Biochemist: The target is the ADP compounds hydrolase NudE: MSSFDSSSSSEQSPSEQSPADAQNGSQYLQKPQVLACQKVTRSRLFEVESLDLRFSNGEERTFERLTGSGRGAVMIVAMPDPQHVLMIREYAAGFEEYILSLPKGLVDPGEDIVTAANRELMEECGFGAHCIEPLSELSLAPNYMGHRMQVLLATDLYPKRLPGDEPEPLIVETHALEELPALLLREDFHEARAIAALYIARDKLRANDQHQDTPLL

The starting design is a 63-residue minibinder: MVEEVEEEDKDGKVVAAFAFDRGDGTVLIMYFKEDDEGEFRLKSIEIVDAEDLDDAIEEFINS

Modelled complex:
Amino acid sequence: MSSFDSSSSSEQSPSEQSPADAQNGSQYLQKPQVLACQKVTRSRLFEVESLDLRFSNGEERTFERLTGSGRGAVMIVAMPDPQHVLMIREYAAGFEEYILSLPKGLVDPGEDIVTAANRELMEECGFGAHCIEPLSELSLAPNYMGHRMQVLLATDLYPKRLPGDEPEPLIVETHALEELPALLLREDFHEARAIAALYIARDKLRANDQHQDTPLL
Amino acid sequence: MVEEVEEEDKDGKVVAAFAFDRGDGTVLIMYFKEDDEGEFRLKSIEIVDAEDLDDAIEEFINS
């Protein structure tokens, strides 16, 4: 991880710092200067770049990052009723296993995230939603990639299927939000973004119930 | 999704049922009916044992 390079092996004893540096109290974060950026390799889906950085303290380090299409992504918490969520089982090639997750995908060029969320839900689960609202934005591995995933809550579902690109049909399951702790005991439920999205949704729905007389739709 | 059914009810309206495995031997069924504008609207949700799925859907269609 690139951030660990700056902290792991460069720790120095206090004897290397002058008293004037400590007394200046100048403590602010400045982005390192990019001295060079070079492609290391490219495949169909991934591009690896090497970054030579100079930090504000003069230290220079080389990092690598994955770059991609530059497209954003959406992940959908789709609820058939106020207690249940649609989840998918999908083969994760990096794990060589089927995992329990949420419907998700890339935002098309020029597409807003609400439209993208509804399209992905139709492609992967065969439902659209009349109400879609952004909940949060997540990263996964910011030391290595800059892409972000928008989490959206989708309610008032209706059947509508769009053709998807999956090599096989996705298996759609339903689960109760109240059973999330039990789901965490399953060997196939461990994708960090899906777990975070589900707990974010549950916590927001619980907060609404505590402060409103009207049931959440 | 373990089952998807689309039929006409007694009144000639299109109805649909979508059933999803819950991982515990039960299924969740979403029941839709087409409104006057041709849009499906959710009518009810039911949780049944998987062995009762076909009977539950048949009962909805005939109601």
């Amino acid at each position: 991880m690139s951030s660990f390079d700056s902290s792991s092996s460069s720790e120095q004893s206090p004897s290397e710092q002058s008293p004037a540096d400590a007394q200046n109290g100048s403590q602010y974060l400045q982005k390192p200067q990019v001295l060079a950026c070079q492609k290391v390799t490219r495949s169909r889906l991934f591009e690896v770049e090497s970054l030579d950085l100079r930090f504000s303290n003069g230290e220079e380090r080389t990092f690598e990052r994955l770059t991609g299409s530059g497209r954003g992504a959406v992940m959908i918490v789709a609820m058939p009723d106020p207690q249940h969520v649609l989840m998918i089982r999908e083969y994760a090639a990096g794990f060589e296993e089927y995992i329990l997750s949420l419907p998700k995908g890339l935002v098309d060029p020029g597409e807003d995230i609400v439209t993208a969320a509804n399209r992905e839900l139709m492609e992967e689960c065969g439902f659209g939603a009349h109400c879609i609202e952004p909940l949060s934005e997540l990263s996964l591995a910011p030391n290595y990639m800059g892409h972000r995933m928008q989490v959206l809550l989708a309610t008032d579902l209706y059947p509508k299927r769009l053709p998807g690109d999956e090599p096989e049909p996705l298996i759609v399951e339903t689960h109760a939000l109240e059973e999330l702790p039990a789901l965490l005991l399953r060997e196939d439920f461990h994708e960090a973004r899906a777990i975070a999205a589900l707990y974010i949704a549950r916590d927001k729905l619980r907060a609404n119930d505590q402060h409103q007389d009207t049931p959440l739709l | 999704m373990v089952e998807e059914v689309e039929e006409e009810d007694k009144d000639g309206k299109v109805v649909a049922a979508f059933a999803f495995d819950r991982g515990d031997g039960t299924v969740l069924i979403m029941y839709f009916k087409e409104d006057d504008e041709g849009e499906f609207r959710l009518k009810s949700i039911e949780i049944v044992d998987a062995e009762d799925l076909d009977d539950a859907i048949e009962e909805f269609i005939n109601s």

Where do they meet?

Structural biologist: All the structures and outcomes here are computed, not measured. The binder's sheet covers a largely nonpolar target patch formed by Pro80, Leu86, Phe127, Leu157, Tyr158, Pro159 and Val172. The site also includes the target's polar Asp81, His84, Asp156, Glu173 and Thr174.

Biochemist: What happens with histidine in place of the binder's Phe20 and lysine in place of Asp21?

Structural biologist: Predicted affinity is lower, so the starting design remains the current lead. Phe20 rests against target Leu86, Phe127, Val172 and Thr174, while Asp21 shares a backbone hydrogen bond with that threonine. The variant has no reliable placement. Histidine may be too polar here, but neither substitution is isolated.

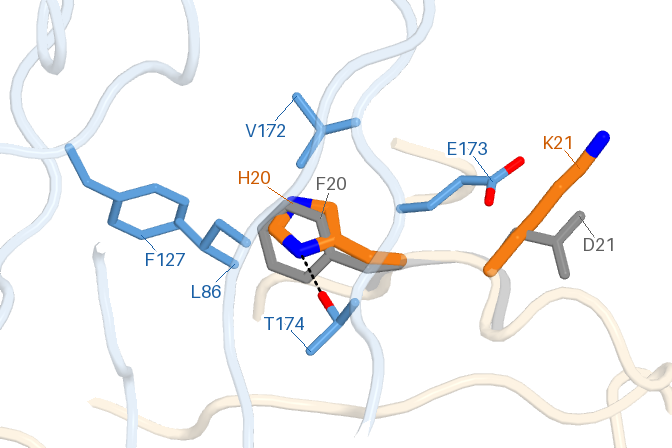
Histidine in place of Phe20 and lysine in place of Asp21, with old side chains gray, new ones orange, and target residues including Leu86, Phe127 and Thr174 blue. Only one of the repeated predictions is pictured each time, with dashes for its possible hydrogen bonds; a bond that most other predictions lack is treated as absent in the text.

Biochemist: And tyrosine in place of Phe18?

Structural biologist: Predicted affinity is about the same, and the lead stands. Either ring contacts target Phe127 and Pro159, so the hydroxyl seems tolerated without adding anything.

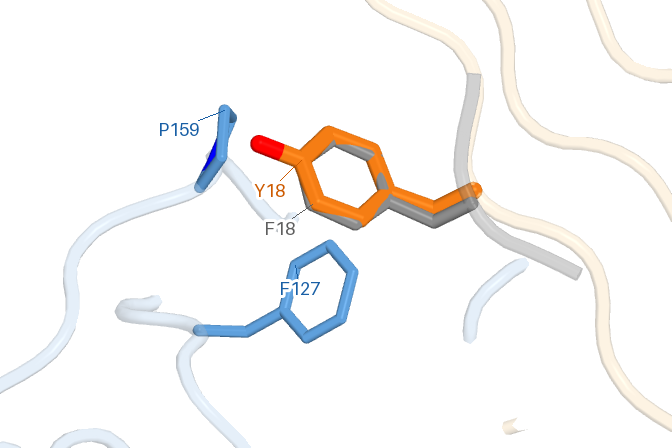
Tyrosine in place of Phe18, beside target Phe127 and Pro159.

Biochemist: What about leucine in place of Phe20, methionine in place of Phe40 and tyrosine in place of Arg41?

Structural biologist: This step gives much lower predicted affinity and is dropped. In the lead, Phe20 covers its nonpolar patch, Phe40 meets target Pro159, and Arg41 grazes target His130. Removing two contacting rings could explain why no dependable complex emerges.

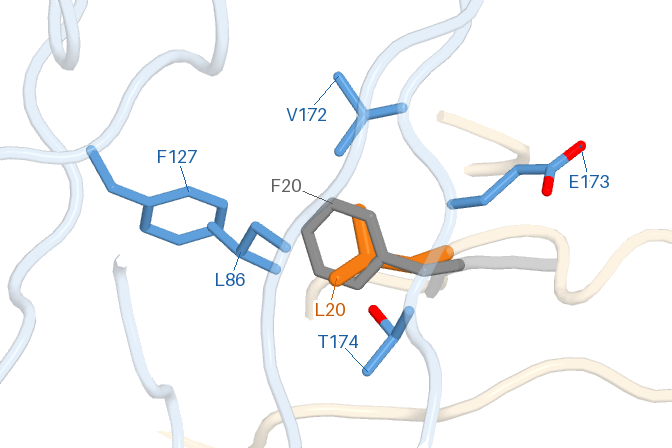
Leucine in place of Phe20, near target Leu86, Phe127 and Val172.

Biochemist: Asparagine in place of Leu28?

Structural biologist: Predicted affinity is lower, so leucine stays. It lies against target His84 and Thr174, whereas the variant's position is uncertain. Asparagine is similar in size, suggesting that nonpolar packing matters even beside these polar residues.

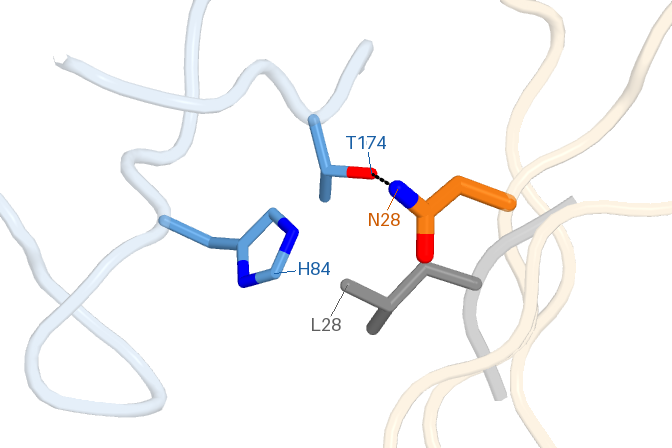
Asparagine in place of Leu28, beside target His84 and Thr174.

Biochemist: How about arginine in place of Lys13, leucine in place of Ala16 and glutamate in place of Leu42?

Structural biologist: Predicted affinity is higher, making this the current lead. Leu16 reaches target Pro159, where alanine has no stable contact. Position 13 stays unengaged, and position 42 loses a glancing touch with target Pro80. Binder Lys43 gains a hydrogen bond to that proline's backbone, while Ile45 leaves target Asp81. The added leucine packing plausibly helps, though the three substitutions share the result.

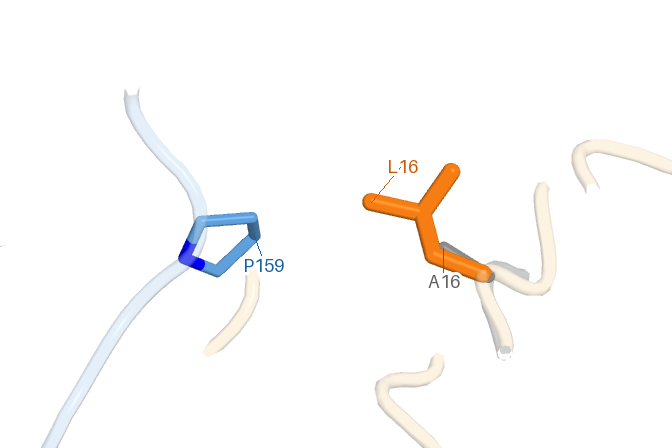
Leucine in place of Ala16, beside target Pro159.

Biochemist: Then tyrosine in place of Leu16 and asparagine in place of Phe18?

Structural biologist: Predicted affinity is far lower, and neither is kept. Both original residues contact target Pro159, and Phe18 also meets target Phe127. The variant cannot be placed reliably, so lost nonpolar packing is only a likely explanation.

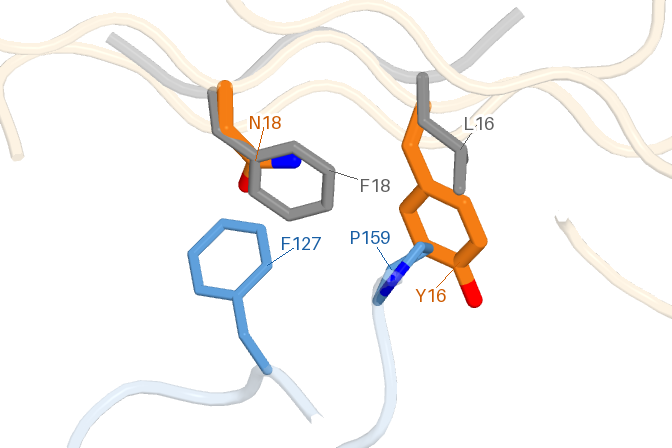
Asparagine in place of Phe18 and tyrosine in place of Leu16, near target Phe127 and Pro159.

Biochemist: Aspartate in place of Leu16, with tyrosine in place of Phe20?

Structural biologist: The lead holds, as predicted affinity is again much lower. No trustworthy arrangement emerges. A charge beside target Pro159 and a hydroxyl near target Leu86 and Phe127 could both be costly to remove from water.

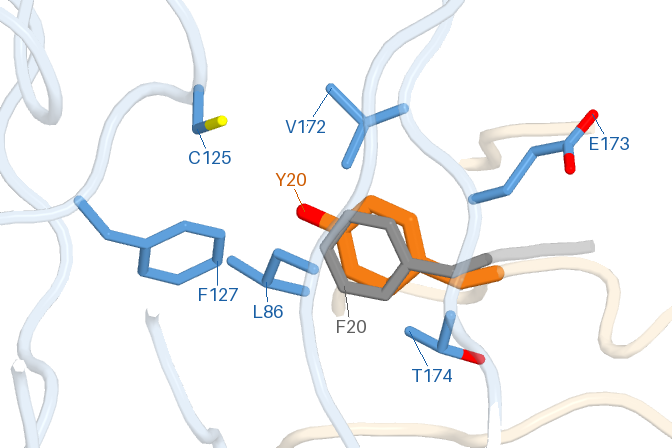
Tyrosine in place of Phe20, near target Leu86, Phe127 and Val172.

Biochemist: What of lysine in place of Glu3 and threonine in place of Ile45?

Structural biologist: The pair has higher predicted affinity and carries forward. Ile45 touches target Pro80, whereas Thr45 sits against target Asp81 and hydrogen-bonds to it, a natural role for a hydroxyl. Position 3 makes no lasting contact either way. Binder Leu28 picks up target Pro80, and Lys43 trades its bond there for a salt bridge with target Asp156 and a hydrogen bond to target Leu157's backbone. Any of these could contribute.

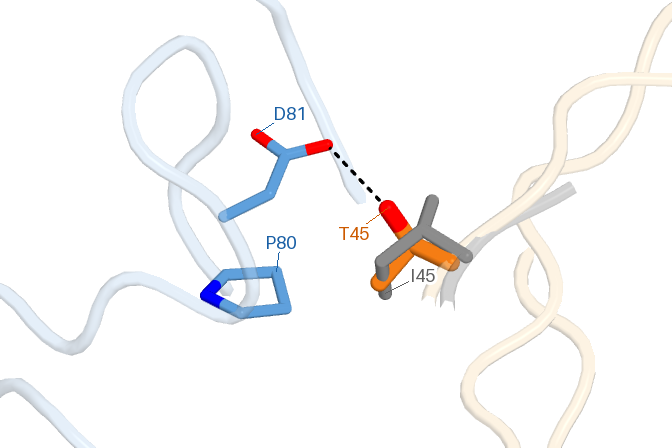
Threonine in place of Ile45, beside target Pro80 and Asp81.

Biochemist: Asparagine in place of Asp9?

Structural biologist: Predicted affinity is essentially unchanged, so aspartate remains. Neither residue engages the target consistently.

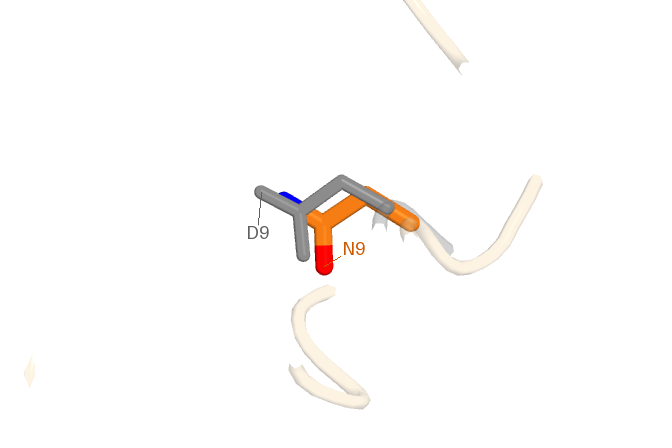
Asparagine in place of Asp9, with no target residue close enough to show.

Biochemist: And arginine in place of Leu28?

Structural biologist: That makes predicted affinity far lower, and leucine is retained. Leu28 nestles against target Pro80 and His84, while the variant finds no convincing fit. Together with the asparagine result, this suggests the spot needs a nonpolar side chain.

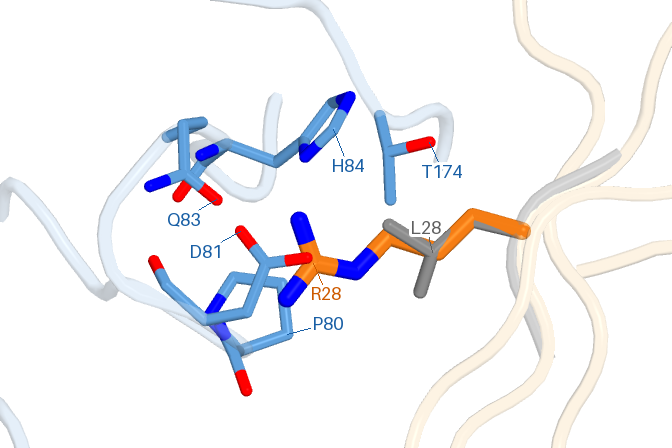
Arginine in place of Leu28, overlaid on the earlier design's pose near target Pro80, His84 and Thr174.

Biochemist: What about leucine in place of Val27 and valine in place of Ile29?

Structural biologist: Predicted affinity is higher, and both join the lead. Neither position holds a target contact before or after, although binder Leu28, between them, gains one with target Thr174. The strand may settle differently, but the contacts offer no direct explanation.

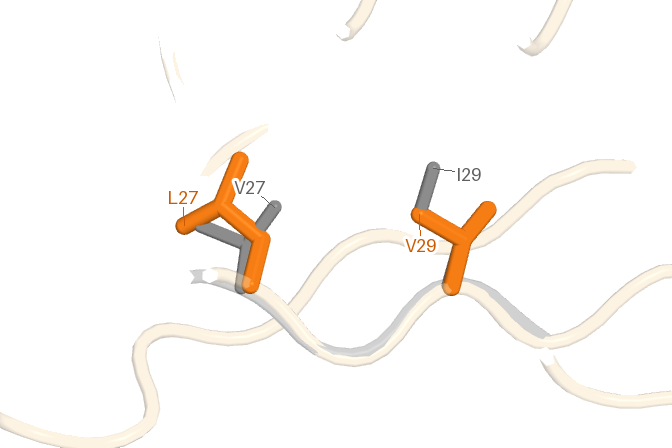
Leucine in place of Val27 and valine in place of Ile29, with no target residue close enough to show.

Biochemist: Isoleucine in place of Phe20, with tryptophan in place of Met30?

Structural biologist: This step leaves predicted affinity about level and is not adopted. Ile20 keeps target Val172 and Thr174 and adds Glu173, but loses Leu86 and Phe127. Trp30, like methionine, meets target Pro80, Phe127 and Leu157. Binder Met1 exchanges its backbone bond with target Val172 for packing there and against Phe127, while binder Phe32 loses target Leu157. Gains and losses may cancel.

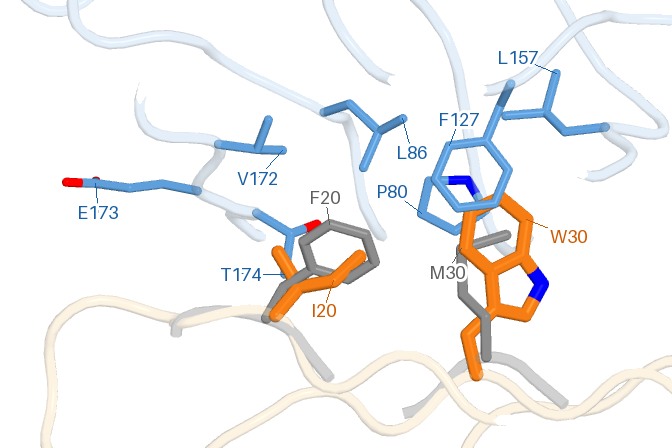
Isoleucine in place of Phe20 and tryptophan in place of Met30, near target Pro80, Phe127, Leu157 and Val172.

Biochemist: Aspartate in place of Arg22?

Structural biologist: With higher predicted affinity, this becomes the current lead. Arginine hydrogen-bonds to target His84; the shorter aspartate instead touches and hydrogen-bonds to target Thr174. Binder Phe20 adds target Glu173, and Thr45 adds target Pro80. These gains apparently outweigh any repulsion from binder Asp21, now close to target Glu173.

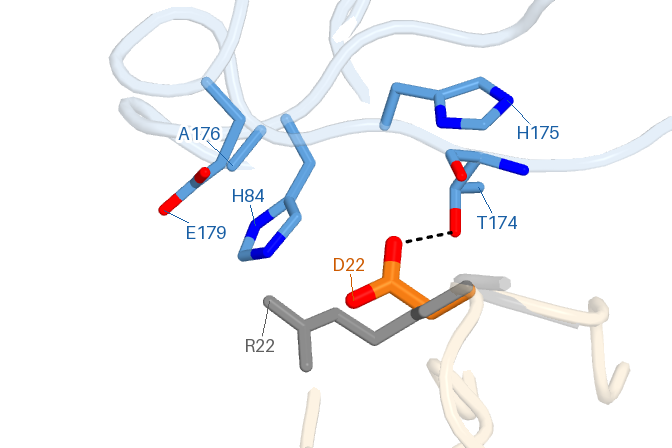
Aspartate in place of Arg22, near target His84 and Thr174.

Biochemist: What does isoleucine in place of Phe20 do alone?

Structural biologist: Predicted affinity is lower, so phenylalanine stays. Isoleucine again misses target Leu86 and Phe127, suggesting that the ring's reach matters. Binder Met1 gains target Phe127 and Asp21 moves clear of target Glu173, but hydrogen bonds from Met1 to target Val172 and Asp22 to target Thr174 disappear. Tryptophan may compensate in the earlier pairing, though that design also differs at position 22.

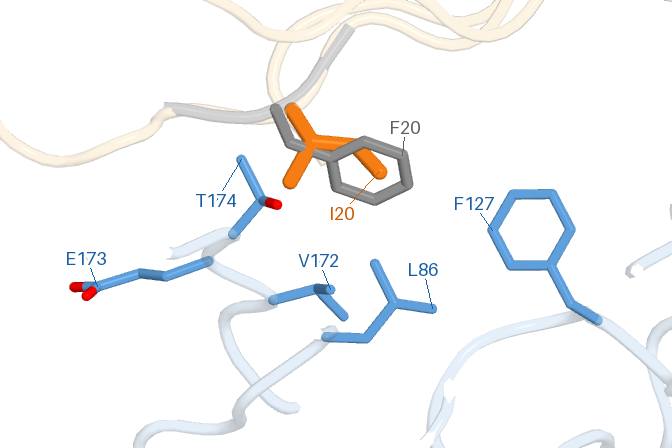
Isoleucine in place of Phe20, near target Leu86, Phe127 and Val172.

Biochemist: And leucine in place of Phe18, arginine in place of Phe20 and isoleucine in place of Phe32?

Structural biologist: Predicted affinity is much lower, leaving the lead unchanged. All three rings contact target Phe127, with Phe32 also spanning target Leu157, Tyr158 and Pro159. The variant has no credible placement, probably because it dismantles this aromatic cluster and brings charge to a nonpolar surface.

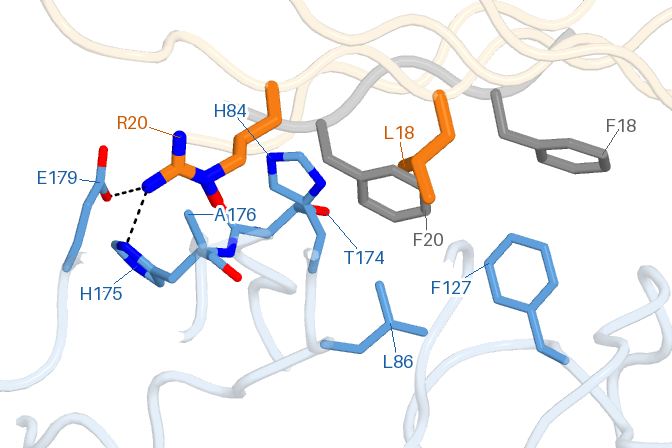
Arginine in place of Phe20 and leucine in place of Phe18, near target Leu86, Phe127 and Thr174.

Biochemist: Which design is best overall?

Structural biologist: The lead that acquires Asp22, whose predicted affinity is far higher than the starting design's. It also carries Lys3, Arg13, Leu16, Leu27, Val29, Glu42 and Thr45.

Its sequence is: MVKEVEEEDKDGRVVLAFAFDDGDGTLLVMYFKEDDEGEFREKSTEIVDAEDLDDAIEEFINS

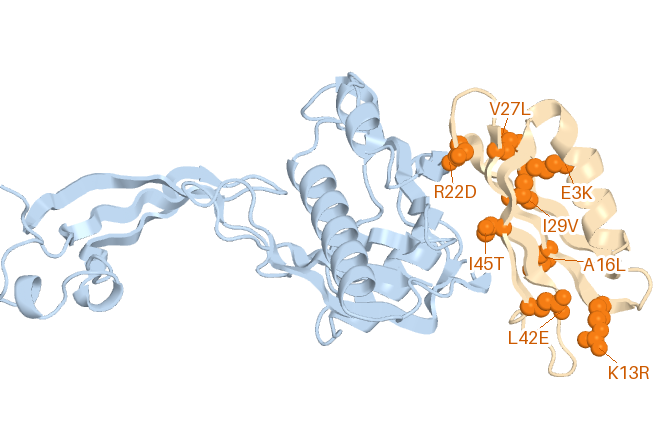
The final complex, with the target pale blue, the binder pale orange and side chains that differ from the start as orange spheres.

Biochemist: So what does this target want from a binder?

Structural biologist: The predictions favor an aromatic center at binder positions 18, 20 and 32 around target Phe127, with phenylalanine at 20 and either phenylalanine or tyrosine at 18. Nonpolar binder residues surround it: Leu16 and Phe40 on target Pro159, and Leu28 and Met30 on target Pro80. At the rim, they favor polar partners: Asp22 for target Thr174, Lys43 for target Asp156 and Thr45 for target Asp81, though only Asp22 is tested alone. They argue against polar or charged residues at 28, shrinking Phe20 and, judging from combined substitutions, stripping rings from the center or adding charge there.